# Designing a minibinder for an HxlR family regulator

The target is a bacterial DNA-binding transcriptional regulator of the HxlR family.

Target sequence: MAERKENSTNSVNRKCIVESNDLSYAIDMVGGRWKLLILVNLEKKKLRFNEIRKAMSSITERMLTLQLRELEADGLISRTVYAEVPPRVEYELTEISTELIPIWKKLCAWGARHRKARA

Starting binder: DDDDDDDEEEDRYLRRRIRRGVRSPKYYIQVYQDIYDDAKEFIRIILNALRNGKLTPEERREWRKQYRKEVRALYRIKRMIRRLKRLAQ

Predicted starting complex, target first:
């Protein structure tokens, strides 16, 4: 019988299911092709629908509408309607979603490094 | 024949999110109800401007065009809500 015991690190090999669940939740909230890019466009100031549309030329009007309303329903942007003629609608980050700003900047930096490493 | 590409893209997106368990049909019922309610309010504002507003002829043409677009959207949204309600039951 082998009596040599390596460190009992096998307990750390139990998966951190909680971290995986929280990452999965974050992906459900801001994942996909459009949502983070929409939030990035809202970093500096509130924007109107057509201003976001112009910044994201490949998204359709219907898809942008749906994405913005999901982001609003999930508390990541706020939508304000001003009863003017014509009505003015503005979108801006909520306080909780401003916490994503340093996160997506780190994601961008990592993406640049990974692309360069594969060149 | 297949010029409804926007409808197909939206429908594929919704079906994928529901099938994957990311969101329920009830979640999307609420999303579309909000879109519907805002469109109704926008239509009310447009109609008031057309009836009572001092619009140039160009502004009036643009507002009539927008009104027709919003009304068509309401019918499409209503059908989507009915479909989602059947899926939720």
């Amino acid at each position: 019988m082998a009596e040599r015991k390596e460190n009992s690190t096998n307990s750390v090999n139990r998966k951190c299911i909680v971290e995986s669940n929280d990452l999965s939740y974050a992906i459900d909230m801001v994942g996909g092709r459009w949502k983070l890019l929409i939030l990035v466009n809202l970093e500096k100031k509130k924007l109107r629908f057509n201003e976001i549309r112009k910044a994201m030329s490949s998204i359709t009007e219907r898809m942008l509408t749906l994405q913005l309303r999901e982001l609003e329903a999930d508390g990541l942007i706020s939508r304000t309607v001003y009863a003017e003629v014509p009505p003015r609608v503005e979108y801006e980050l909520t306080e909780i979603s401003t916490e994503l700003i340093p996160i997506w900047k780190k994601l961008c930096a990592w993406g640049a490094r990974h692309r360069k490493a594969r060149a | 024949d297949d010029d409804d590409d926007d409808d197909e893209e939206e429908d594929r997106y919704l079906r994928r999110r529901i099938r994957r368990g990311v969101r329920s049909p009830k979640y999307y019922i609420q999303v579309y109800q909000d879109i519907y309610d805002d469109a109704k309010e926008f239509i009310r504002i447009i109609l008031n401007a057309l009836r009572n507003g001092k619009l140039t002829p160009e502004e009036r043409r643009e507002w009539r065009k927008q009104y027709r677009k919003e009304v068509r959207a309401l019918y499409r949204i209503k059908r989507m809500i009915r479909r989602l309600k059947r899926l939720a039951q």

Every structure and binding outcome here comes from prediction rather than measurement.

## The target's helical face and Pro87 loop

The first candidate carries the binder mutations Asp6Tyr, Tyr28Arg and Asp38Glu, and is predicted to bind far worse than the starting design, which remains the baseline. Binder Tyr28 lies against target Leu66 and hydrogen-bonds to Glu70, whereas the arginine pairs with target Asp74 instead. Binder position 6 leaves target Thr60 and Arg62, and position 38 trades salt bridges with target Arg69 and Arg79 for a place near the like-charged Glu72. The whole binder shifts, so no single mutation can be blamed.

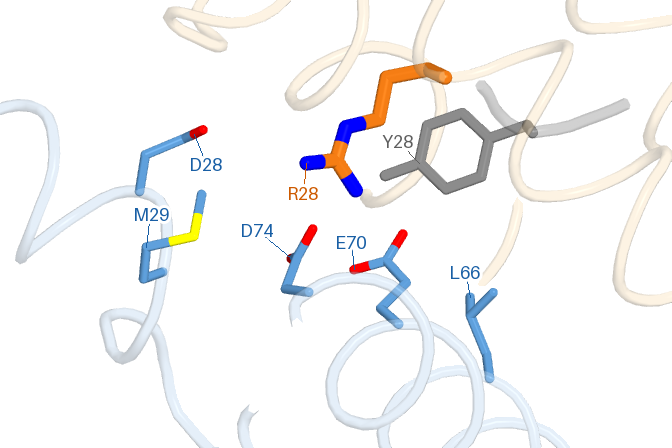
Tyr28Arg, with the old side chain in gray, the new one in orange, and target residues including Leu66, Glu70 and Asp74 in blue. Throughout, dashed lines are the polar contacts of just the one model drawn; the text goes by what most predictions agree on, which may be fewer bonds.

With Leu14Met, Tyr27Arg and Asp38Lys, predicted affinity is much lower. The new lysine finds target Glu72, but brings a positive charge close to target Arg69 and Arg79, which probably repel it. Binder position 27 gives up its contact with target Ala73 and its hydrogen bond to Asp74, and binder Met14 fails to hold on to target Leu66 in this combination.

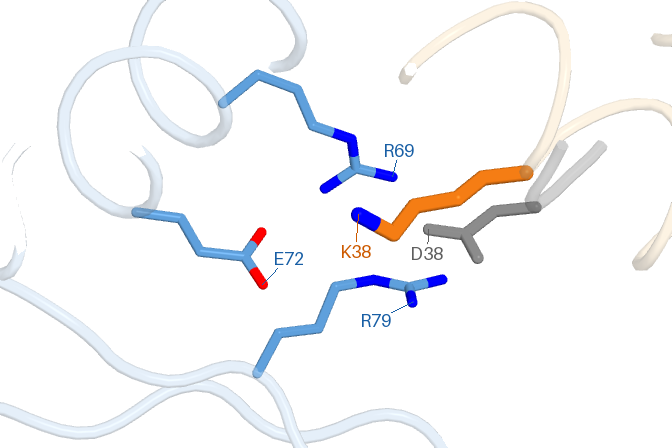
Asp38Lys beside target Arg69, Glu72 and Arg79.

Tyr13Asn and Arg17Leu, both in the binder's first helix, make a poorer predicted binder. Binder Tyr13 rests on target Met63 and Leu66 while hydrogen-bonding to Gln67 and Glu70, and the short asparagine keeps none of this. Binder Leu17 touches target Asp28, but cannot reproduce the arginine's hydrogen bond to that residue's backbone or its salt bridge to target Glu70. This patch seems to suit long side chains with polar tips.

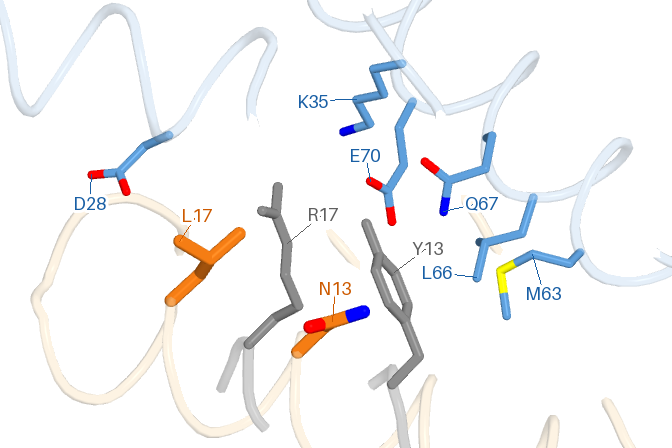
Tyr13Asn and Arg17Leu with target Asp28, Met63, Leu66, Gln67 and Glu70.

In the second helix, the pair Tyr32Ile and Phe42Val is predicted to be harmful. Binder Ile32 only grazes target Leu66, where the tyrosine had rested, and binder Val42 loses the phenylalanine's contact with target Pro87. Both replacements are hydrophobic, so the likely problem is that they lack the reach and flat face of an aromatic ring.

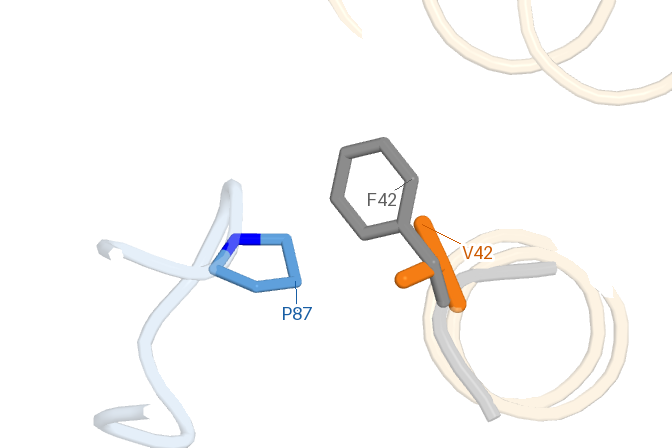
Phe42Val opposite target Pro87.

## Around target Arg62, Arg69 and Glu70

Asp6Gln with Asp34Gly gives higher predicted affinity, and this candidate becomes the baseline. Binder Gln6 sits against target Thr60 and Arg62, as the aspartate did. In the second helix, binder Asp34 hardly met target Arg69, but the backbone of Gly34 hydrogen-bonds to it. That bond may help, although the contributions of the two mutations cannot be separated.

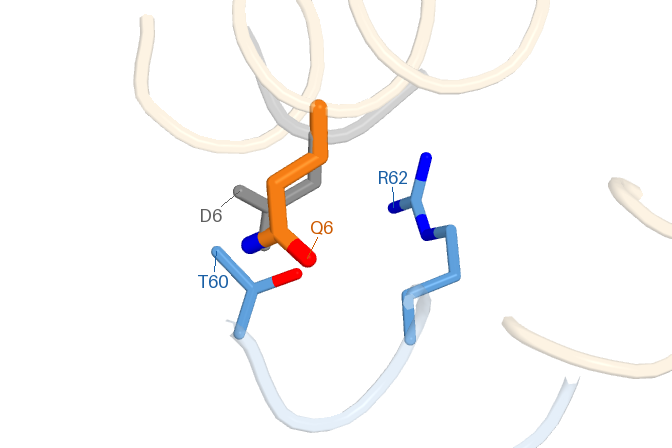
Asp6Gln next to target Thr60 and Arg62.

Adding Glu10Gln, Tyr13Trp and Arg23Ser produces a far poorer predicted binder. It cannot be placed reliably on the target, so its new contacts are unknown. In the baseline, binder Glu10 pairs with target Arg62 and binder Arg23 with target Asp74, and neutral replacements cannot form those salt bridges. Tryptophan also lacks the hydroxyl of binder Tyr13 and may be too bulky for its site.

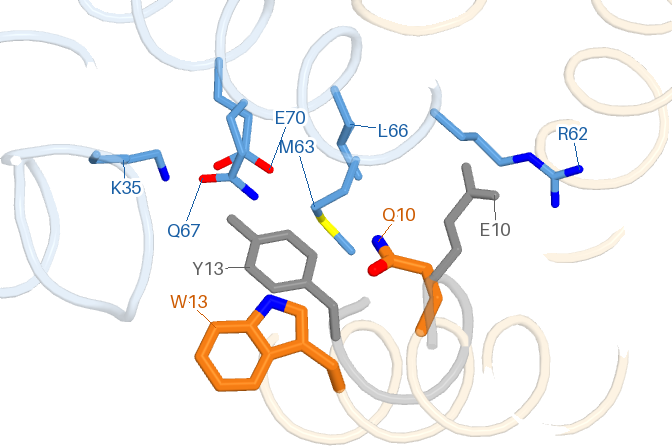
Tyr13Trp and Glu10Gln, overlaid on the baseline pose, with target Arg62, Met63, Leu66 and Glu70.

A candidate combining Tyr13Asn and Arg76Gln is predicted to bind much worse. Binder position 13 again loses its hold on the target helix, and binder Tyr28 also loses its packing against target Leu66 and its hydrogen bond to Glu70. The tyrosines may therefore support each other. In the third helix, binder Gln76 removes a positive charge from beside target Arg62 but makes little contact, and any relief is outweighed.

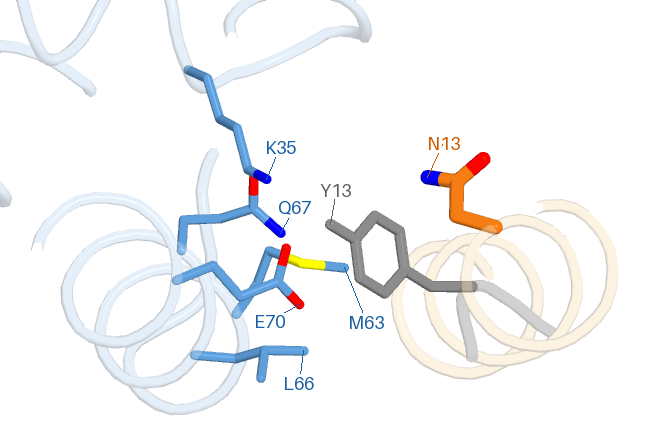
Tyr13Asn among target Lys35, Met63, Leu66, Gln67 and Glu70.

Together, Glu10Phe and Asp38Leu are predicted to be very harmful. Each swaps charge pairing for nonpolar contact: binder Phe10 lies on target Arg62 and Met63, and binder Leu38 on target Arg79. Extra packing appears along the binder's second helix, yet it apparently cannot make up for the missing salt bridges, including those from binder Asp38 to target Arg69 and Arg79.

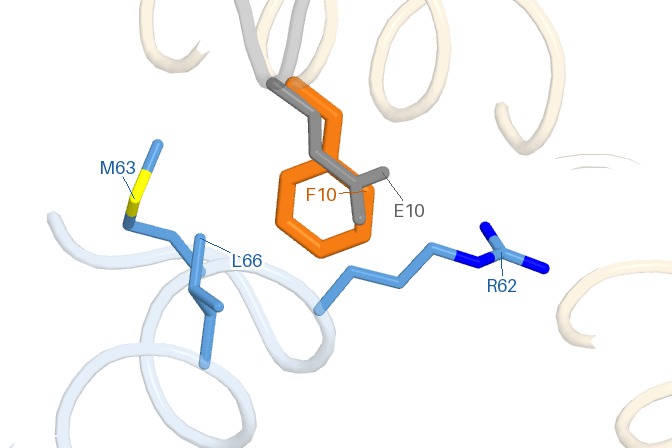
Glu10Phe with target Arg62, Met63 and Leu66.

For Asp38Glu with Phe42Ile, predicted affinity is lower than the baseline's. Binder Glu38 keeps the salt bridges to target Arg69 and Arg79, while binder Ile42 scarcely reaches target Pro87. As with valine earlier, losing the ring against the proline is a plausible cause, though the longer acid may carry a cost too.

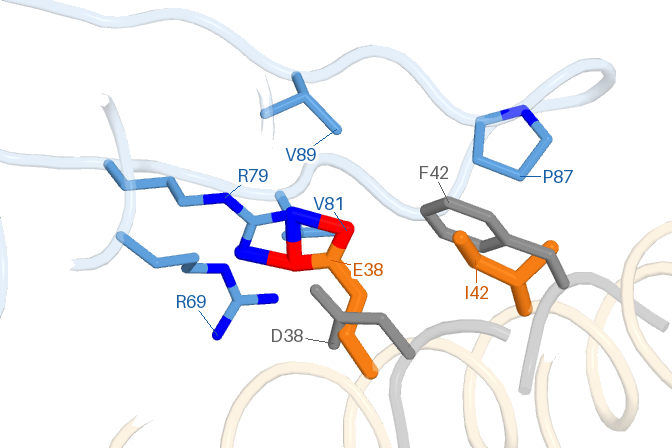
Asp38Glu and Phe42Ile with target Arg69, Arg79 and Pro87.

## The target's Met63 and Leu66 patch

Tyr13Phe and Tyr28Trp yield a poorer predicted binder. Both new rings still cover target Leu66, but the hydrogen bonds from binder Tyr13 to target Gln67 and Glu70, and from binder Tyr28 to target Glu70, are gone. Binder Tyr27 also loses its bond to target Asp74. This suggests that the tyrosine hydroxyls contribute something that aromatic packing alone does not supply.

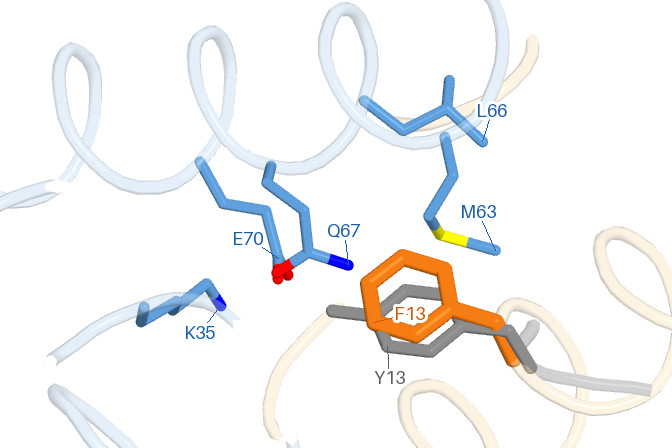
Tyr13Phe facing target Met63, Leu66, Gln67 and Glu70.

The next candidate, with Tyr13Leu, Tyr28Leu and Asp38Glu, has far lower predicted affinity. No dependable bound arrangement emerges, so the explanation rests on the baseline's contacts. Leucine could in principle suit target Met63 and Leu66, but it offers neither the tyrosines' broad rings nor a hydrogen bond for target Glu70.

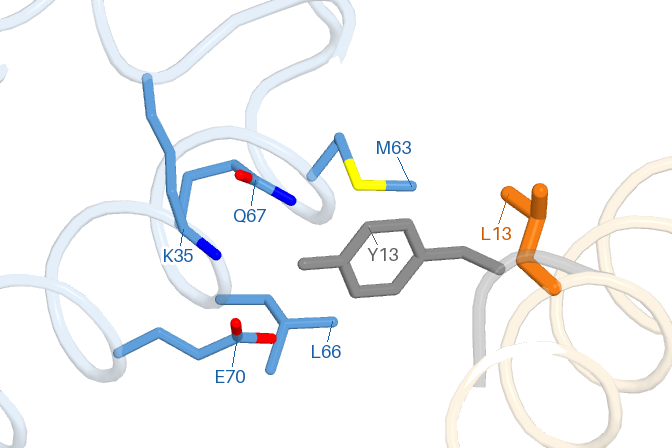
Tyr13Leu, superimposed on the baseline pose, with target Met63, Leu66, Gln67 and Glu70.

Asp3Glu, Tyr13Ile and Trp63Asp are predicted to be strongly harmful as a set. Binder position 3 loses its salt bridge to target Arg62, and binder Ile13 merely brushes target Met63. In the third helix, binder Trp63 had covered target Val85 and Pro86, a nonpolar surface that the small, charged aspartate hardly meets. Contact thins across the interface, and any of these losses could contribute.

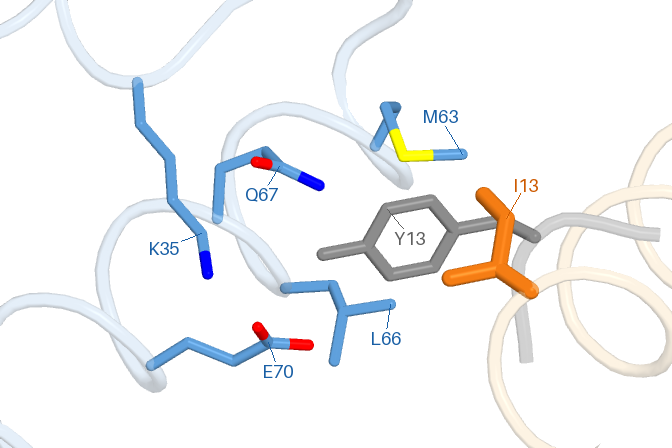
Tyr13Ile alongside target Met63, Leu66, Gln67 and Glu70.

With Glu10Val, Leu14Met and Arg23Lys, the design is predicted to bind better, and all three mutations enter the baseline. Binder Val10 gives up a salt bridge to target Arg62 but nestles against Arg62, Met63 and Leu66. Binder Met14 reaches target Leu66, which the leucine only skimmed in the previous baseline, and Lys23 in the binder's loop preserves the salt bridge to target Asp74.

Fuller coverage of the nonpolar patch is a reasonable explanation. However, Met14 and a hydrophobic residue at binder position 10 each appeared in far poorer predicted binders, both of which lacked Asp38, so context seems to matter. Other changes may help too: binder Gln6 and Glu9 gain hydrogen bonds to the target's Arg62 backbone and Thr60, respectively, and binder Arg76 no longer sits near target Arg62.

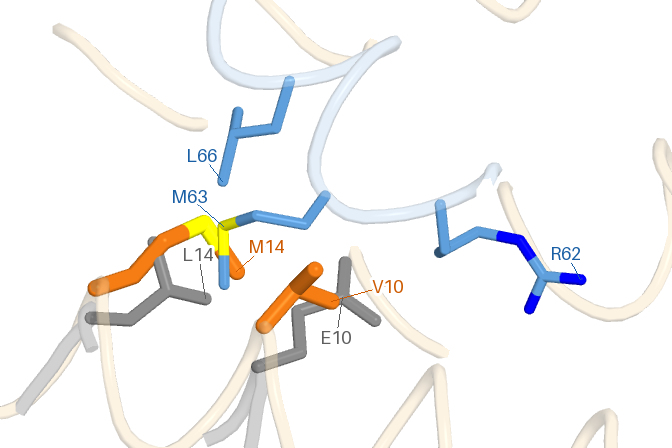
Glu10Val and Leu14Met with target Arg62, Met63 and Leu66.

## The rim at target Asp74, Val85 and Arg62

On this baseline, Lys23Arg and Trp63Tyr are predicted to be harmless but bring no clear gain, and they are not kept. Binder Arg23 pairs with target Asp74 as the lysine does, though it also approaches the positive target Lys35. Binder Tyr63 retains the tryptophan's packing on target Val85 and Pro86 and adds a hydrogen bond to the Val85 backbone. Both sites appear to tolerate a side chain of the same class.

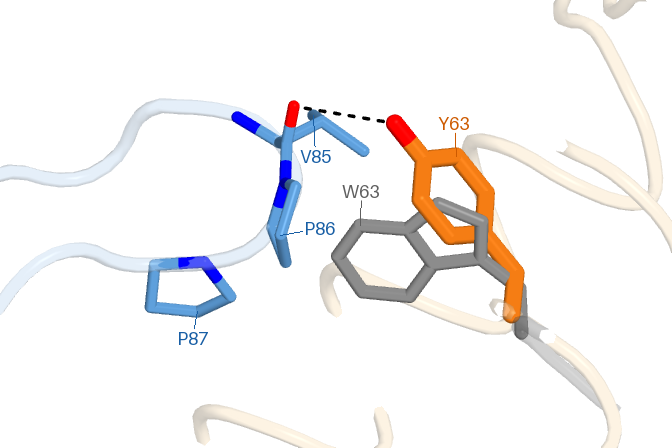
Trp63Tyr beside target Val85, Pro86 and Pro87.

Asp3Glu, Gln6Asn and Lys23Tyr lower the predicted affinity. Binder Glu3 keeps its salt bridge to target Arg62 and binder Asn6 still touches that residue, but the backbone-mediated hydrogen bonds at both positions disappear. Binder Tyr23 lies against target Glu70 and Asp74, replacing the salt bridge to Asp74 with a hydrogen bond. Binder Arg17 also loses its pairing with target Glu70, so a weakened polar network may be responsible.

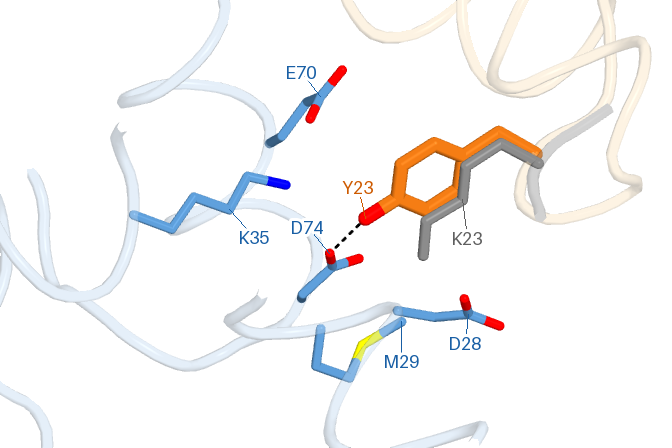
Lys23Tyr with target Lys35, Glu70 and Asp74.

The candidate bearing Asp3Lys, Val10Lys and Tyr28Phe is a much poorer predicted binder. Binder Lys3 loses the aspartate's bonds to target Arg62. Binder Lys10 touches the same residues as the valine, but puts a positive charge by that arginine and the nonpolar patch. Binder Phe28 keeps its packing without the hydrogen bond to target Glu70. Charge repulsion and the missing hydroxyl are both plausible causes.

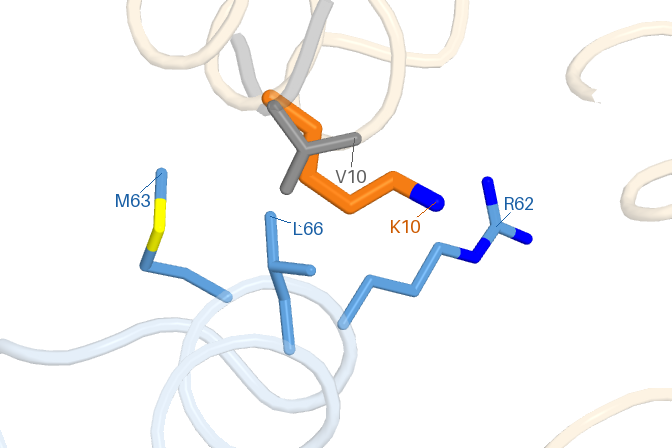
Val10Lys among target Arg62, Met63 and Leu66.

Gln6Glu, Lys23Arg and Trp63Tyr leave predicted affinity about the same, and the baseline stands. Binder Arg23 still pairs with target Asp74, and binder Tyr63 still covers target Val85 and Pro86. Binder Glu6 keeps the glutamine's contacts and adds a salt bridge to target Arg62. Since the other two mutations were neutral together, this bridge seems to add little, perhaps because binder Asp3 and Asp7 already pair with that arginine.

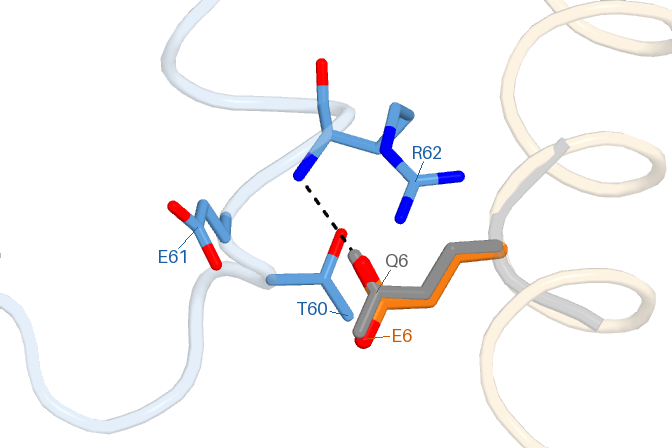
Gln6Glu near target Thr60, Glu61 and Arg62.

## The whole interface

The best design is the last baseline, which carries Asp6Gln, Glu10Val, Leu14Met, Arg23Lys and Asp34Gly. It is predicted to bind better than the start, and its interface is modelled with confidence.

Final binder: DDDDDQDEEVDRYMRRRIRRGVKSPKYYIQVYQGIYDDAKEFIRIILNALRNGKLTPEERREWRKQYRKEVRALYRIKRMIRRLKRLAQ

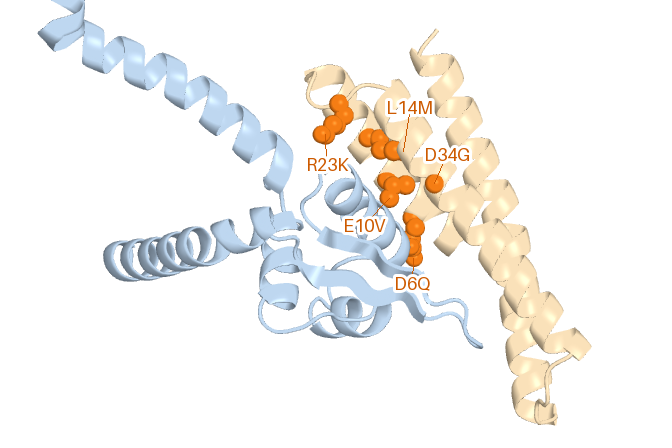
The final complex, with the target in pale blue, the binder in pale orange, and side chains that differ from the start as orange spheres.

At the center, the predictions favor tyrosines at binder positions 13 and 28, whose rings cover the target's Met63 and Leu66 patch and whose hydroxyls reach Glu70. Every candidate that replaces either is predicted to bind worse, although each also carries other mutations. Beside them, the favored design has nonpolar Val10 and Met14, along with Arg17 to engage target Asp28 and Glu70.

Around that center, the predictions favor complementary charges: binder Asp3 and Asp7 for target Arg62, binder Asp38 for target Arg69 and Arg79, and lysine or arginine at binder position 23 for target Asp74, supported by binder Tyr27. Glutamine or glutamate serves at binder position 6, and binder Gly34 is retained without separate evidence of benefit. The target's Val85 to Pro87 loop appears to suit aromatic partners, with phenylalanine at binder position 42 and tryptophan or tyrosine at 63.

The predictions argue against shrinking these aromatic residues, removing the central hydroxyls, giving up the acid at binder position 38, or adding positive charge near the target's arginines.